Editing a minibinder against a fungal VWFA domain

The target was a VWFA domain-containing protein from Pezizomycotina.

Target sequence: MQWLDLWTLLPVDRLLRDTTPLQRGIIRHLILVLDLSSAMAEKDLRPTRYLLTLRYAQEFVLEFFEQNPISQLGVLGMRDGLAVRISDMSGNPTEHILAIQALRAKDPKGLPSLQNTLEMARGALFHTPTHGTREVLIIFGALLSSDPGDIHQTITTLVTDKIRVSVIGLAAQVAICNDLCTRTNDGDDTAYGVASTNNIFANCS

Starting minibinder: DDDDRDDARIMFRLLLLFYLIFRQPDRGFTERHADIFRNAERRIRNPRVRRFFRNYFLRALRRRRRRQ

A model of the two together, with the target as the first chain:
Amino acid sequence: MQWLDLWTLLPVDRLLRDTTPLQRGIIRHLILVLDLSSAMAEKDLRPTRYLLTLRYAQEFVLEFFEQNPISQLGVLGMRDGLAVRISDMSGNPTEHILAIQALRAKDPKGLPSLQNTLEMARGALFHTPTHGTREVLIIFGALLSSDPGDIHQTITTLVTDKIRVSVIGLAAQVAICNDLCTRTNDGDDTAYGVASTNNIFANCS
Amino acid sequence: DDDDRDDARIMFRLLLLFYLIFRQPDRGFTERHADIFRNAERRIRNPRVRRFFRNYFLRALRRRRRRQ
């Protein structure tokens, strides 16, 4: 049986059949974090990790609001050891897209800081209502993070604040990203994914 | 090498789409979503990368099923 034939035989509809079209009350509060560090200048994703991420982030924002029209999104960046606010939390997709487009005029620089950015994300999510979600999605292209303190304390506070963190890696598996995602998602190992063919071969060894 | 870059690009987009669908607790997985995943997976040329992504997706489906 070929890969595509196996996929089409999966009972995907039966696995997710519990669709309730009348349940429309969960407001998602999402902080999208873009890695703007020098690792993003790599060309293993064309034209670069940076430019492709900016393009995909704009498409993601549009699709997020199409699927979640009453939800809110904010955009942060990790650049030169600092957390950078790209756009404030709002329900306006145009505001976020224009802010992301403006990043094309800047070069990626330095190292990312997961800790500084997660602390800023906590601040942005602090006032959200308890009946909504609190989510962080990080696009992470680096292998190192320039953090000023103990990031494990930051992870503990994220768990306490019921903030779920997911990471999409562009380079390789990073141990702290696995801890971050696992601890904030009740052990769900699908919260951390890496989009690299090199990582696939390393996992097979 | 160009095939590896194309596969990584497809995986990046699939992981973003996966986040949109599977991190939404109040929505089901529709046939439109399944078609999008199937079409994107077909464009993955390396069979090991395709297998890795399919196994990743299957784990997510099983975890969602267990929460019900």
């Amino acid at each position: 049986m070929q890969w595509l034939d196996l996929w089409t035989l999966l009972p995907v509809d039966r696995l997710l059949r519990d669709t309730t079209p009348l349940q429309r009350g969960i407001i998602r509060h999402l902080i999208l974090v873009l890695d703007l560090s020098s690792a993003m200048a790599e060309k293993d994703l064309r034209p670069t990790r940076y430019l492709l991420t900016l393009r995909y982030a704009q498409e993601f924002v549009l699709e997020f609001f199409e699927q979640n029209p009453i939800s809110q999104l904010g955009v942060l960046g990790m650049r030169d050891g600092l957390a950078v606010r790209i756009s404030d939390m709002s329900g306006n997709p145009t505001e976020h897209i224009l802010a992301i487009q403006a990043l094309r005029a800047k070069d990626p620089k330095g190292l990312p800081s997961l800790q500084n950015t997660l602390e800023m994300a906590r601040g942005a999510l602090f006032h959200t209502p308890t009946h909504g979600t609190r989510e962080v999605l990080i696009i992470f292209g680096a292998l190192l993070s320039s953090d000023p303190g103990d990031i494990h304390q930051t992870i503990t506070t994220l768990v306490t604040d019921k903030i779920r963190v997911s990471v999409i890696g562009l380079a390789a598996q990073v141990a702290i990203c696995n801890d971050l995602c696992t601890r904030t998602n009740d052990g769900d190992d699908t919260a951390y994914g890496v989009a690299s063919t090199n990582n696939i071969f390393a996992n097979c060894s | 090498d160009d095939d590896d870059r194309d596969d990584a690009r497809i995986m990046f987009r699939l992981l973003l789409l996966f986040y949109l669908i599977f991190r939404q607790p109040d929505r089901g997985f529709t046939e439109r979503h399944a078609d999008i995943f199937r079409n994107a997976e077909r464009r993955i040329r390396n069979p090991r990368v395709r297998r890795f992504f399919r196994n990743y997706f299957l784990r997510a489906l099983r975890r969602r099923r267990r929460r019900q």

Nothing here was measured in the laboratory: all structures and binding effects are computational predictions.

1. The candidate with L15F and F29K was predicted to bind better than the starting design. In the binder's first helix, F15 lay against the same target residues as the leucine, I168, G193, V194 and A195, and its ring may have covered them more fully. In the following loop, K29 traded phenylalanine's contact with target L16 for a touch on target T19 and a hydrogen bond to target D18's backbone. The binder also repositioned, so neither edit could take sole credit. This became the template, the design on which further edits were made.

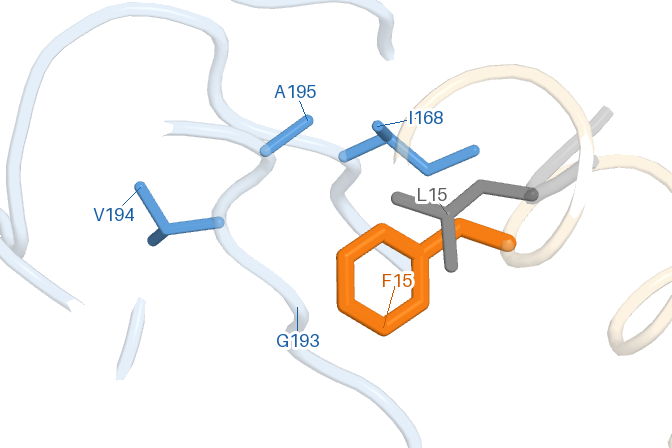
L15F beside target I168, G193, V194 and A195, with the old side chain gray, the new one orange and target residues blue. Here and below, any dashes link polar atoms that lie close in one sampled model; only those that persist from model to model count as bonds in the text.

2. With R9E and F52Y, the candidate was predicted to bind better. R9, in the first helix, had sat near the target's similarly charged R55. Glutamate removed that likely repulsion and formed a salt bridge with target R46, as did binder D2 and D6. In the third helix, Y52 kept the contact with target I200 but lost that with C204. Charge matching seemed the likelier explanation, and both edits were carried forward.

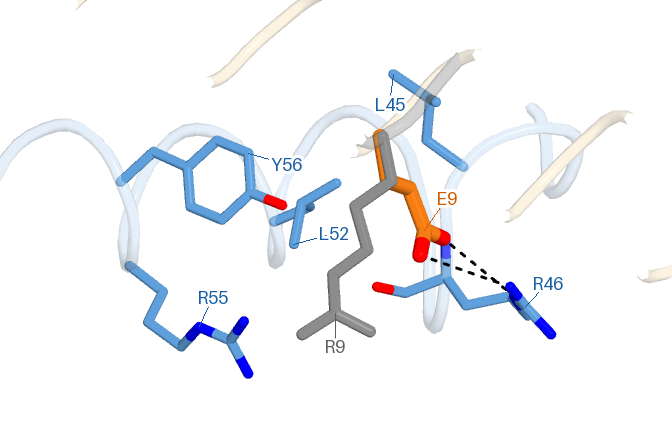
R9E with target R46, L52, R55 and Y56.

3. N39Q and R63Q left predicted binding about the same, and the template stood. Position 39, in the second helix, had only grazed target L10. In the third helix, Q63 still touched target D188 but could not keep arginine's salt bridge, suggesting that this charge pair was dispensable.

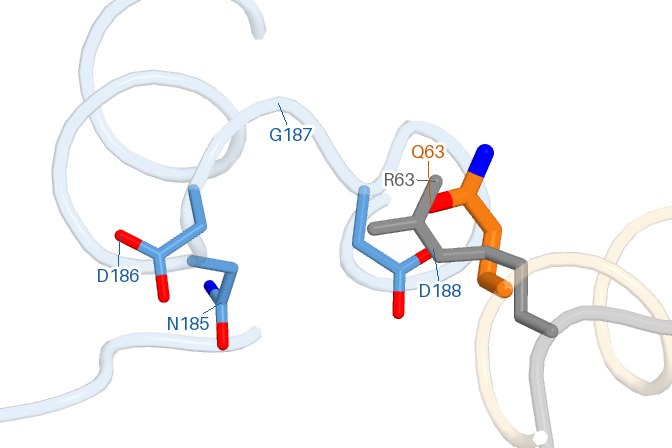
R63Q near target N185, D186, G187 and D188.

4. Next came A8R and E9D, a pair predicted to bind better. Alanine had hardly reached the target, whereas R8 lay along target L45 and S196, formed a salt bridge with D44 and hydrogen-bonded to the backbone of L170. These gains may have outweighed its closeness to the target's positive R49. The shorter D9 gave up target R46 and L52 but hydrogen-bonded to Y56. The edits entered the template together, their contributions unseparated.

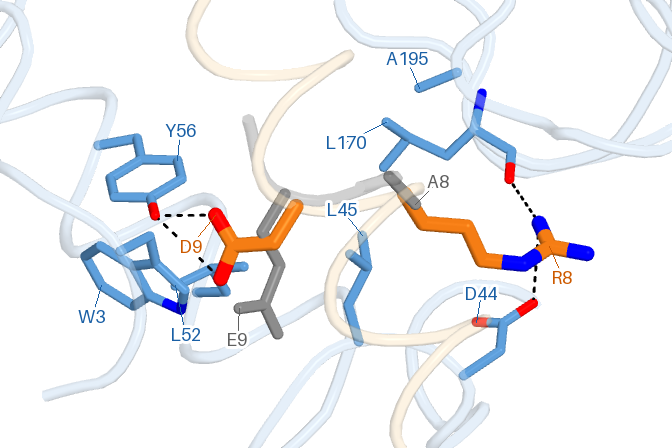
E9D and A8R among target D44, L45, L52, Y56 and L170.

5. The candidate carrying R23N and E41L was predicted to bind worse and was dropped. R23, late in the first helix, had formed a salt bridge with target D188 and touched A191. Asparagine kept neither, offering only a backbone hydrogen bond with target R28. Binder position 41 stayed clear of the target, so losing the arginine was the more plausible cause.

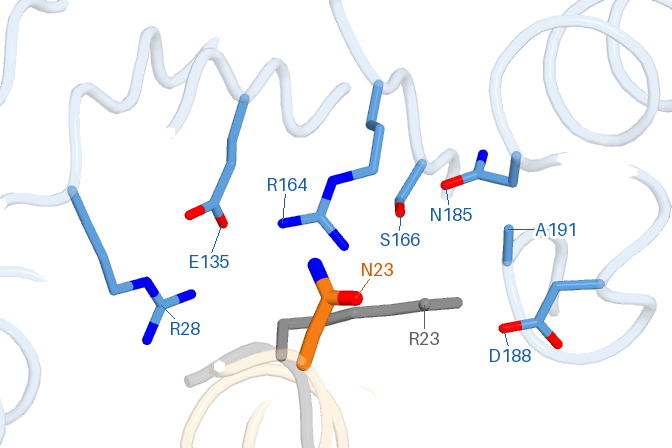
R23N with target R28, D188 and A191.

6. F22A with R48D was predicted to bind worse, leaving the template in place. Binder position 22 had no lasting contact in either form, and D48, in the third helix, still touched target F201 as arginine had. The local contacts did not explain the decline, although farther away binder D6 lost its salt bridge with target R46.

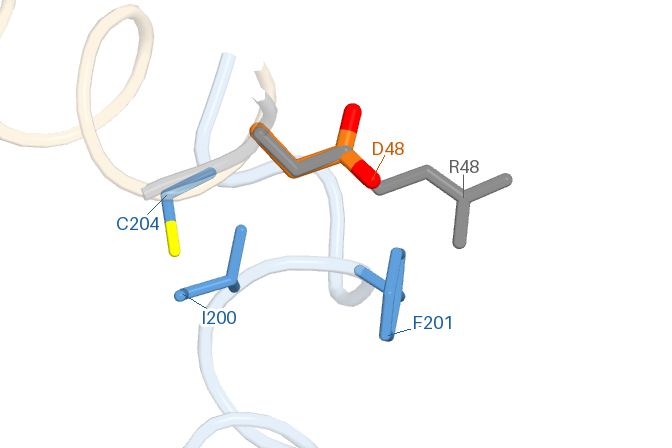
R48D beside target I200, F201 and C204.

7. For D2E and R13K, predicted binding was essentially unchanged, and neither edit was kept. E2 largely let go of target R46, which aspartate had held by a salt bridge. K13 stayed against target Y56 and reached L6, but lost arginine's bonds to L4 and D5. These first-helix links appeared replaceable, perhaps helped by a new hydrogen bond from binder R5 to target K43's backbone.

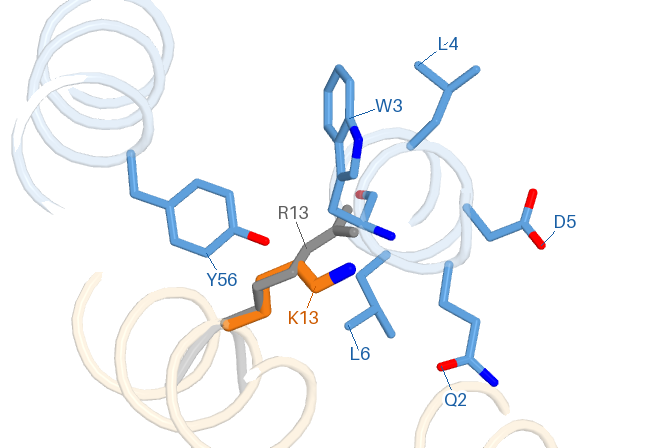
R13K with target W3, L4, D5, L6 and Y56.

8. Y19N and K29S also made little difference to predicted binding, so the template stayed. Y19, in the first helix, had touched target L30, F60, L137 and S166 and hydrogen-bonded to E135. Asparagine retained L137 and made hydrogen bonds with target S166 and R28, which may have compensated for the missing ring. Binder K29 by now only brushed target R17, leaving serine little to lose.

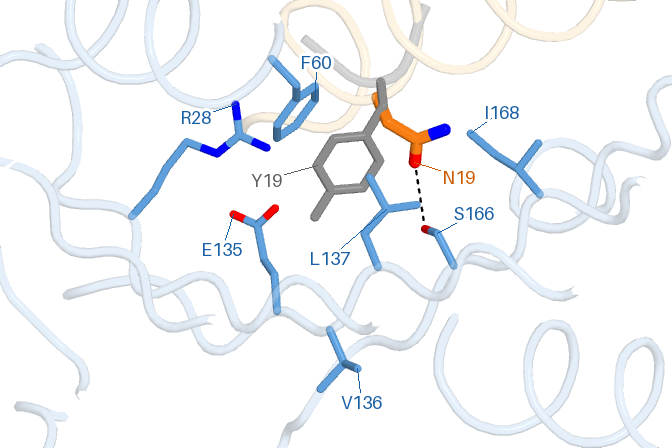
Y19N among target R28, F60, E135, L137 and S166.

9. Combining D9E with R23N gave a candidate predicted to bind worse, and it was set aside. E9 regained the salt bridge to target R46, while N23 again lost the one to target D188. Since R23N had also accompanied a decline in candidate 5, glutamate could not be blamed on this evidence.

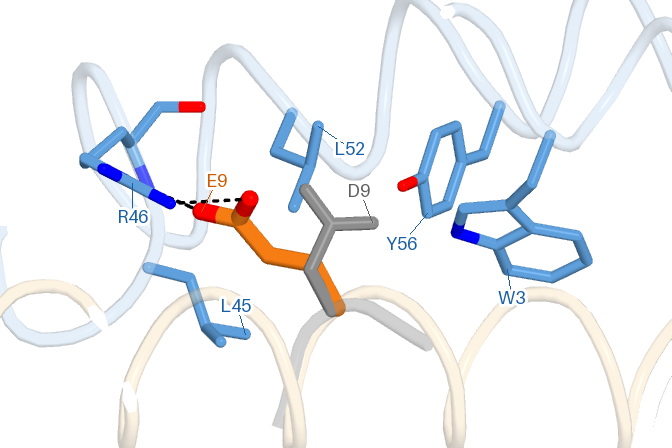
D9E with target L45, R46, L52 and Y56.

10. D9E with Y52H was predicted to bind far worse and was discarded. E9 reached target R46 as before. H52 still touched target I200, but binder M11 lost its contact with that residue. A smaller, more polar ring may have suited this hydrophobic spot less well than phenylalanine or tyrosine, though the histidine was not tested alone.

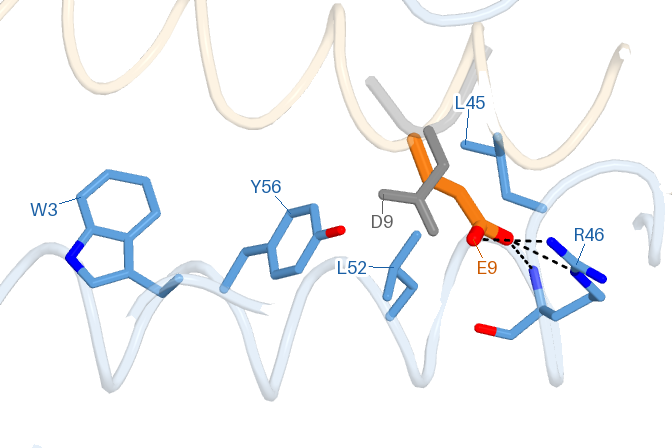
D9E near target W3, R46, L52 and Y56.

11. The pairing of D9E and R48S was predicted to bind worse, and the template held. E9 again bridged to target R46, while serine lost arginine's contact with target F201. Every return to glutamate had also cost binder D7 its contact with target T197. Aspartate might therefore have been the better neighbor for binder R8, but each comparison included a second edit.

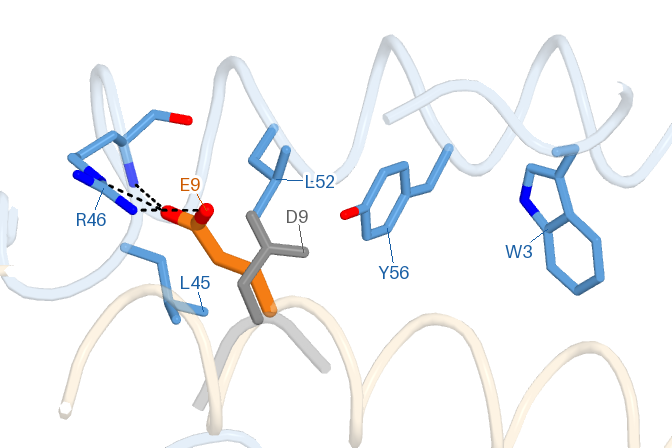
D9E beside target L45, R46 and L52.

12. With L17V and A40P, the candidate was predicted to bind far worse and was not kept. L17, in the first helix, had rested on target W7 and L10; the shorter valine reached only W7. Position 40 had merely skimmed the target, but proline, lacking a backbone hydrogen-bond donor, could have disturbed the second helix. The binder shifted on the target, and either edit might have been responsible.

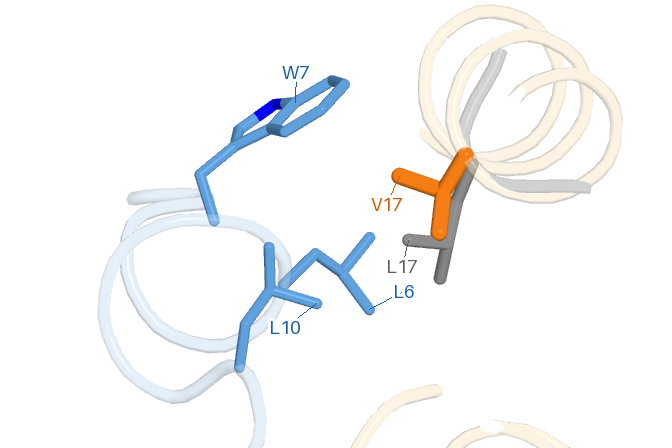
L17V with target L6, W7 and L10.

13. R5N and D26K were together predicted to bind far worse, so the template remained. R5 had lain along target D44 and R46, despite sharing the latter's charge. Asparagine kept only D44, and binder D2 and D4 lost their bonds to target R46 and T197. Binder loop position 26 stayed off the target, which pointed tentatively to a loosened start of the first helix.

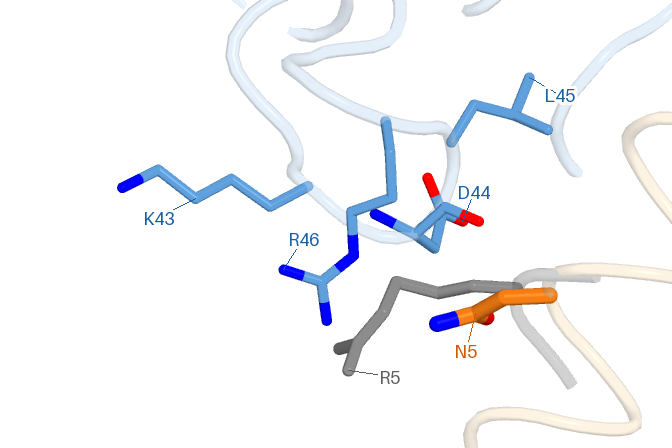
R5N beside target K43, D44, L45 and R46.

14. The candidate with L20Y and I21W, both in the first helix, was predicted to bind far worse and was dropped. Y20 kept leucine's contacts with target F60, E63 and F64 but lost W7, while W21 touched target L10 as isoleucine had. The large rings reached nothing new and may have crowded a surface suited to aliphatic side chains.

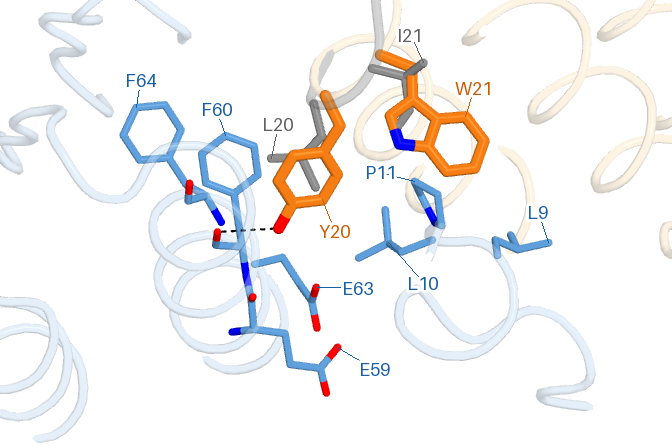
L20Y and I21W with target L10, F60, E63 and F64.

15. Y19G with A60E was predicted to bind worse and was not carried forward. Glycine lost all of tyrosine's side-chain contacts, without the link to target S166 that asparagine had supplied, and could have weakened the helix. E60, in the third helix, gained a hydrogen bond to target T190 but brought negative charge near target D188. Either cost was plausible.

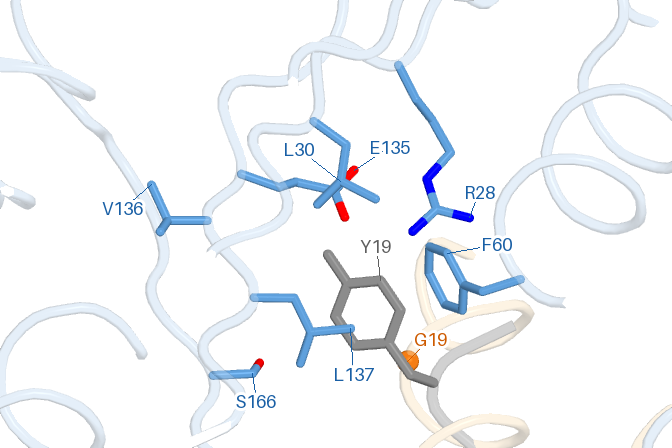
Y19G among target R28, L30, F60, E135, L137 and S166.

16. R5F and Q24M were predicted to bind worse, again leaving the template unchanged. F5 touched both target D44 and R46, yet binder D2 and D6 lost their salt bridges to R46. In the loop, M24 mostly withdrew from target R28, which glutamine had contacted. As in candidate 13, replacing R5 coincided with fewer polar links nearby, hinting that it helped position them.

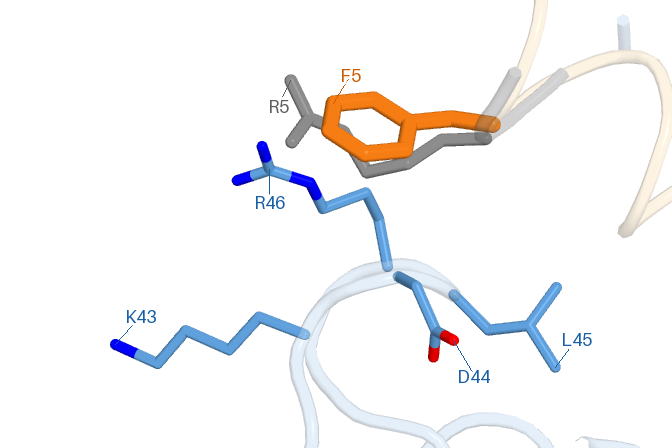
R5F near target D44, L45 and R46.

17. With R32L and R43Y, both in the second helix, predicted binding stayed about level, and the template was retained. Position 32 moved from target P11 to R14 and L15, and Y43 settled against target L4, which arginine had only grazed. These contacts brought no evident net gain.

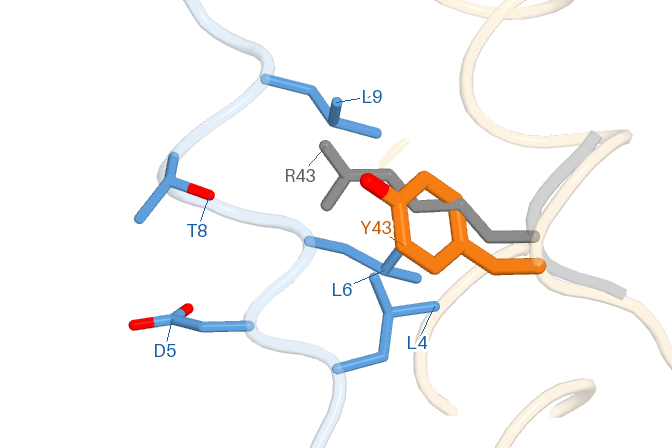
R43Y with target L4, D5, L6, T8 and L9.

The best design overall was candidate 4, which differed from the start by A8R, R9D, L15F, F29K and F52Y. It was predicted to bind far better than the starting design, with a confidently modelled interface.

Final sequence: DDDDRDDRDIMFRLFLLFYLIFRQPDRGKTERHADIFRNAERRIRNPRVRRYFRNYFLRALRRRRRRQ

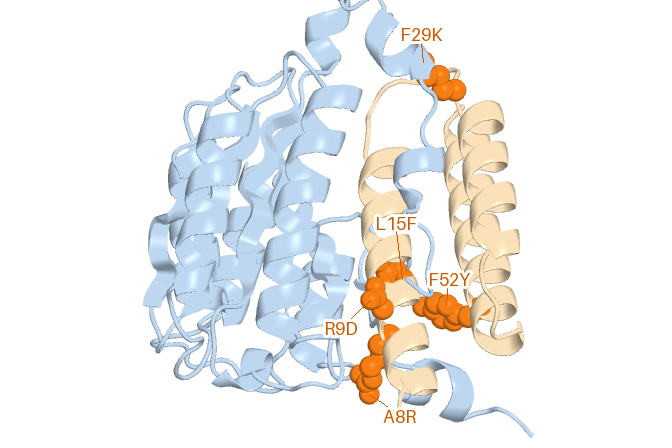
The final complex, with the target pale blue, the binder pale orange and side chains that differ from the start as orange spheres.

The predictions favored a binder whose first helix carried the interface on a hydrophobic face. Binder F12 and L16, never edited, lay against target Y56 and I168, with phenylalanine at 15 beside target G193 to A195. Aliphatic side chains at binder 17, 20 and 21 covered target W7, L10, F60 and F64. Position 19 accepted tyrosine or asparagine, each able to touch target L137 and hydrogen-bond nearby. From the third helix, a phenylalanine or tyrosine ring at 52 suited target I200, with arginine at 48 against target F201.

Around that face, the predictions favored well-placed charges: binder R5 and R8 by target D44, acidic residues toward target R46, D9 at target Y56, and R23 facing target D188. The salt bridges from binder 13 and 63 appeared optional. Because edits always came in pairs, the cautions were inferences too: avoid positive charge at binder 9, replacing the arginines at 5, 23 or 48, shortening 17, large rings at 20 and 21, histidine at 52, acid at 60, and glycine or proline within the helices.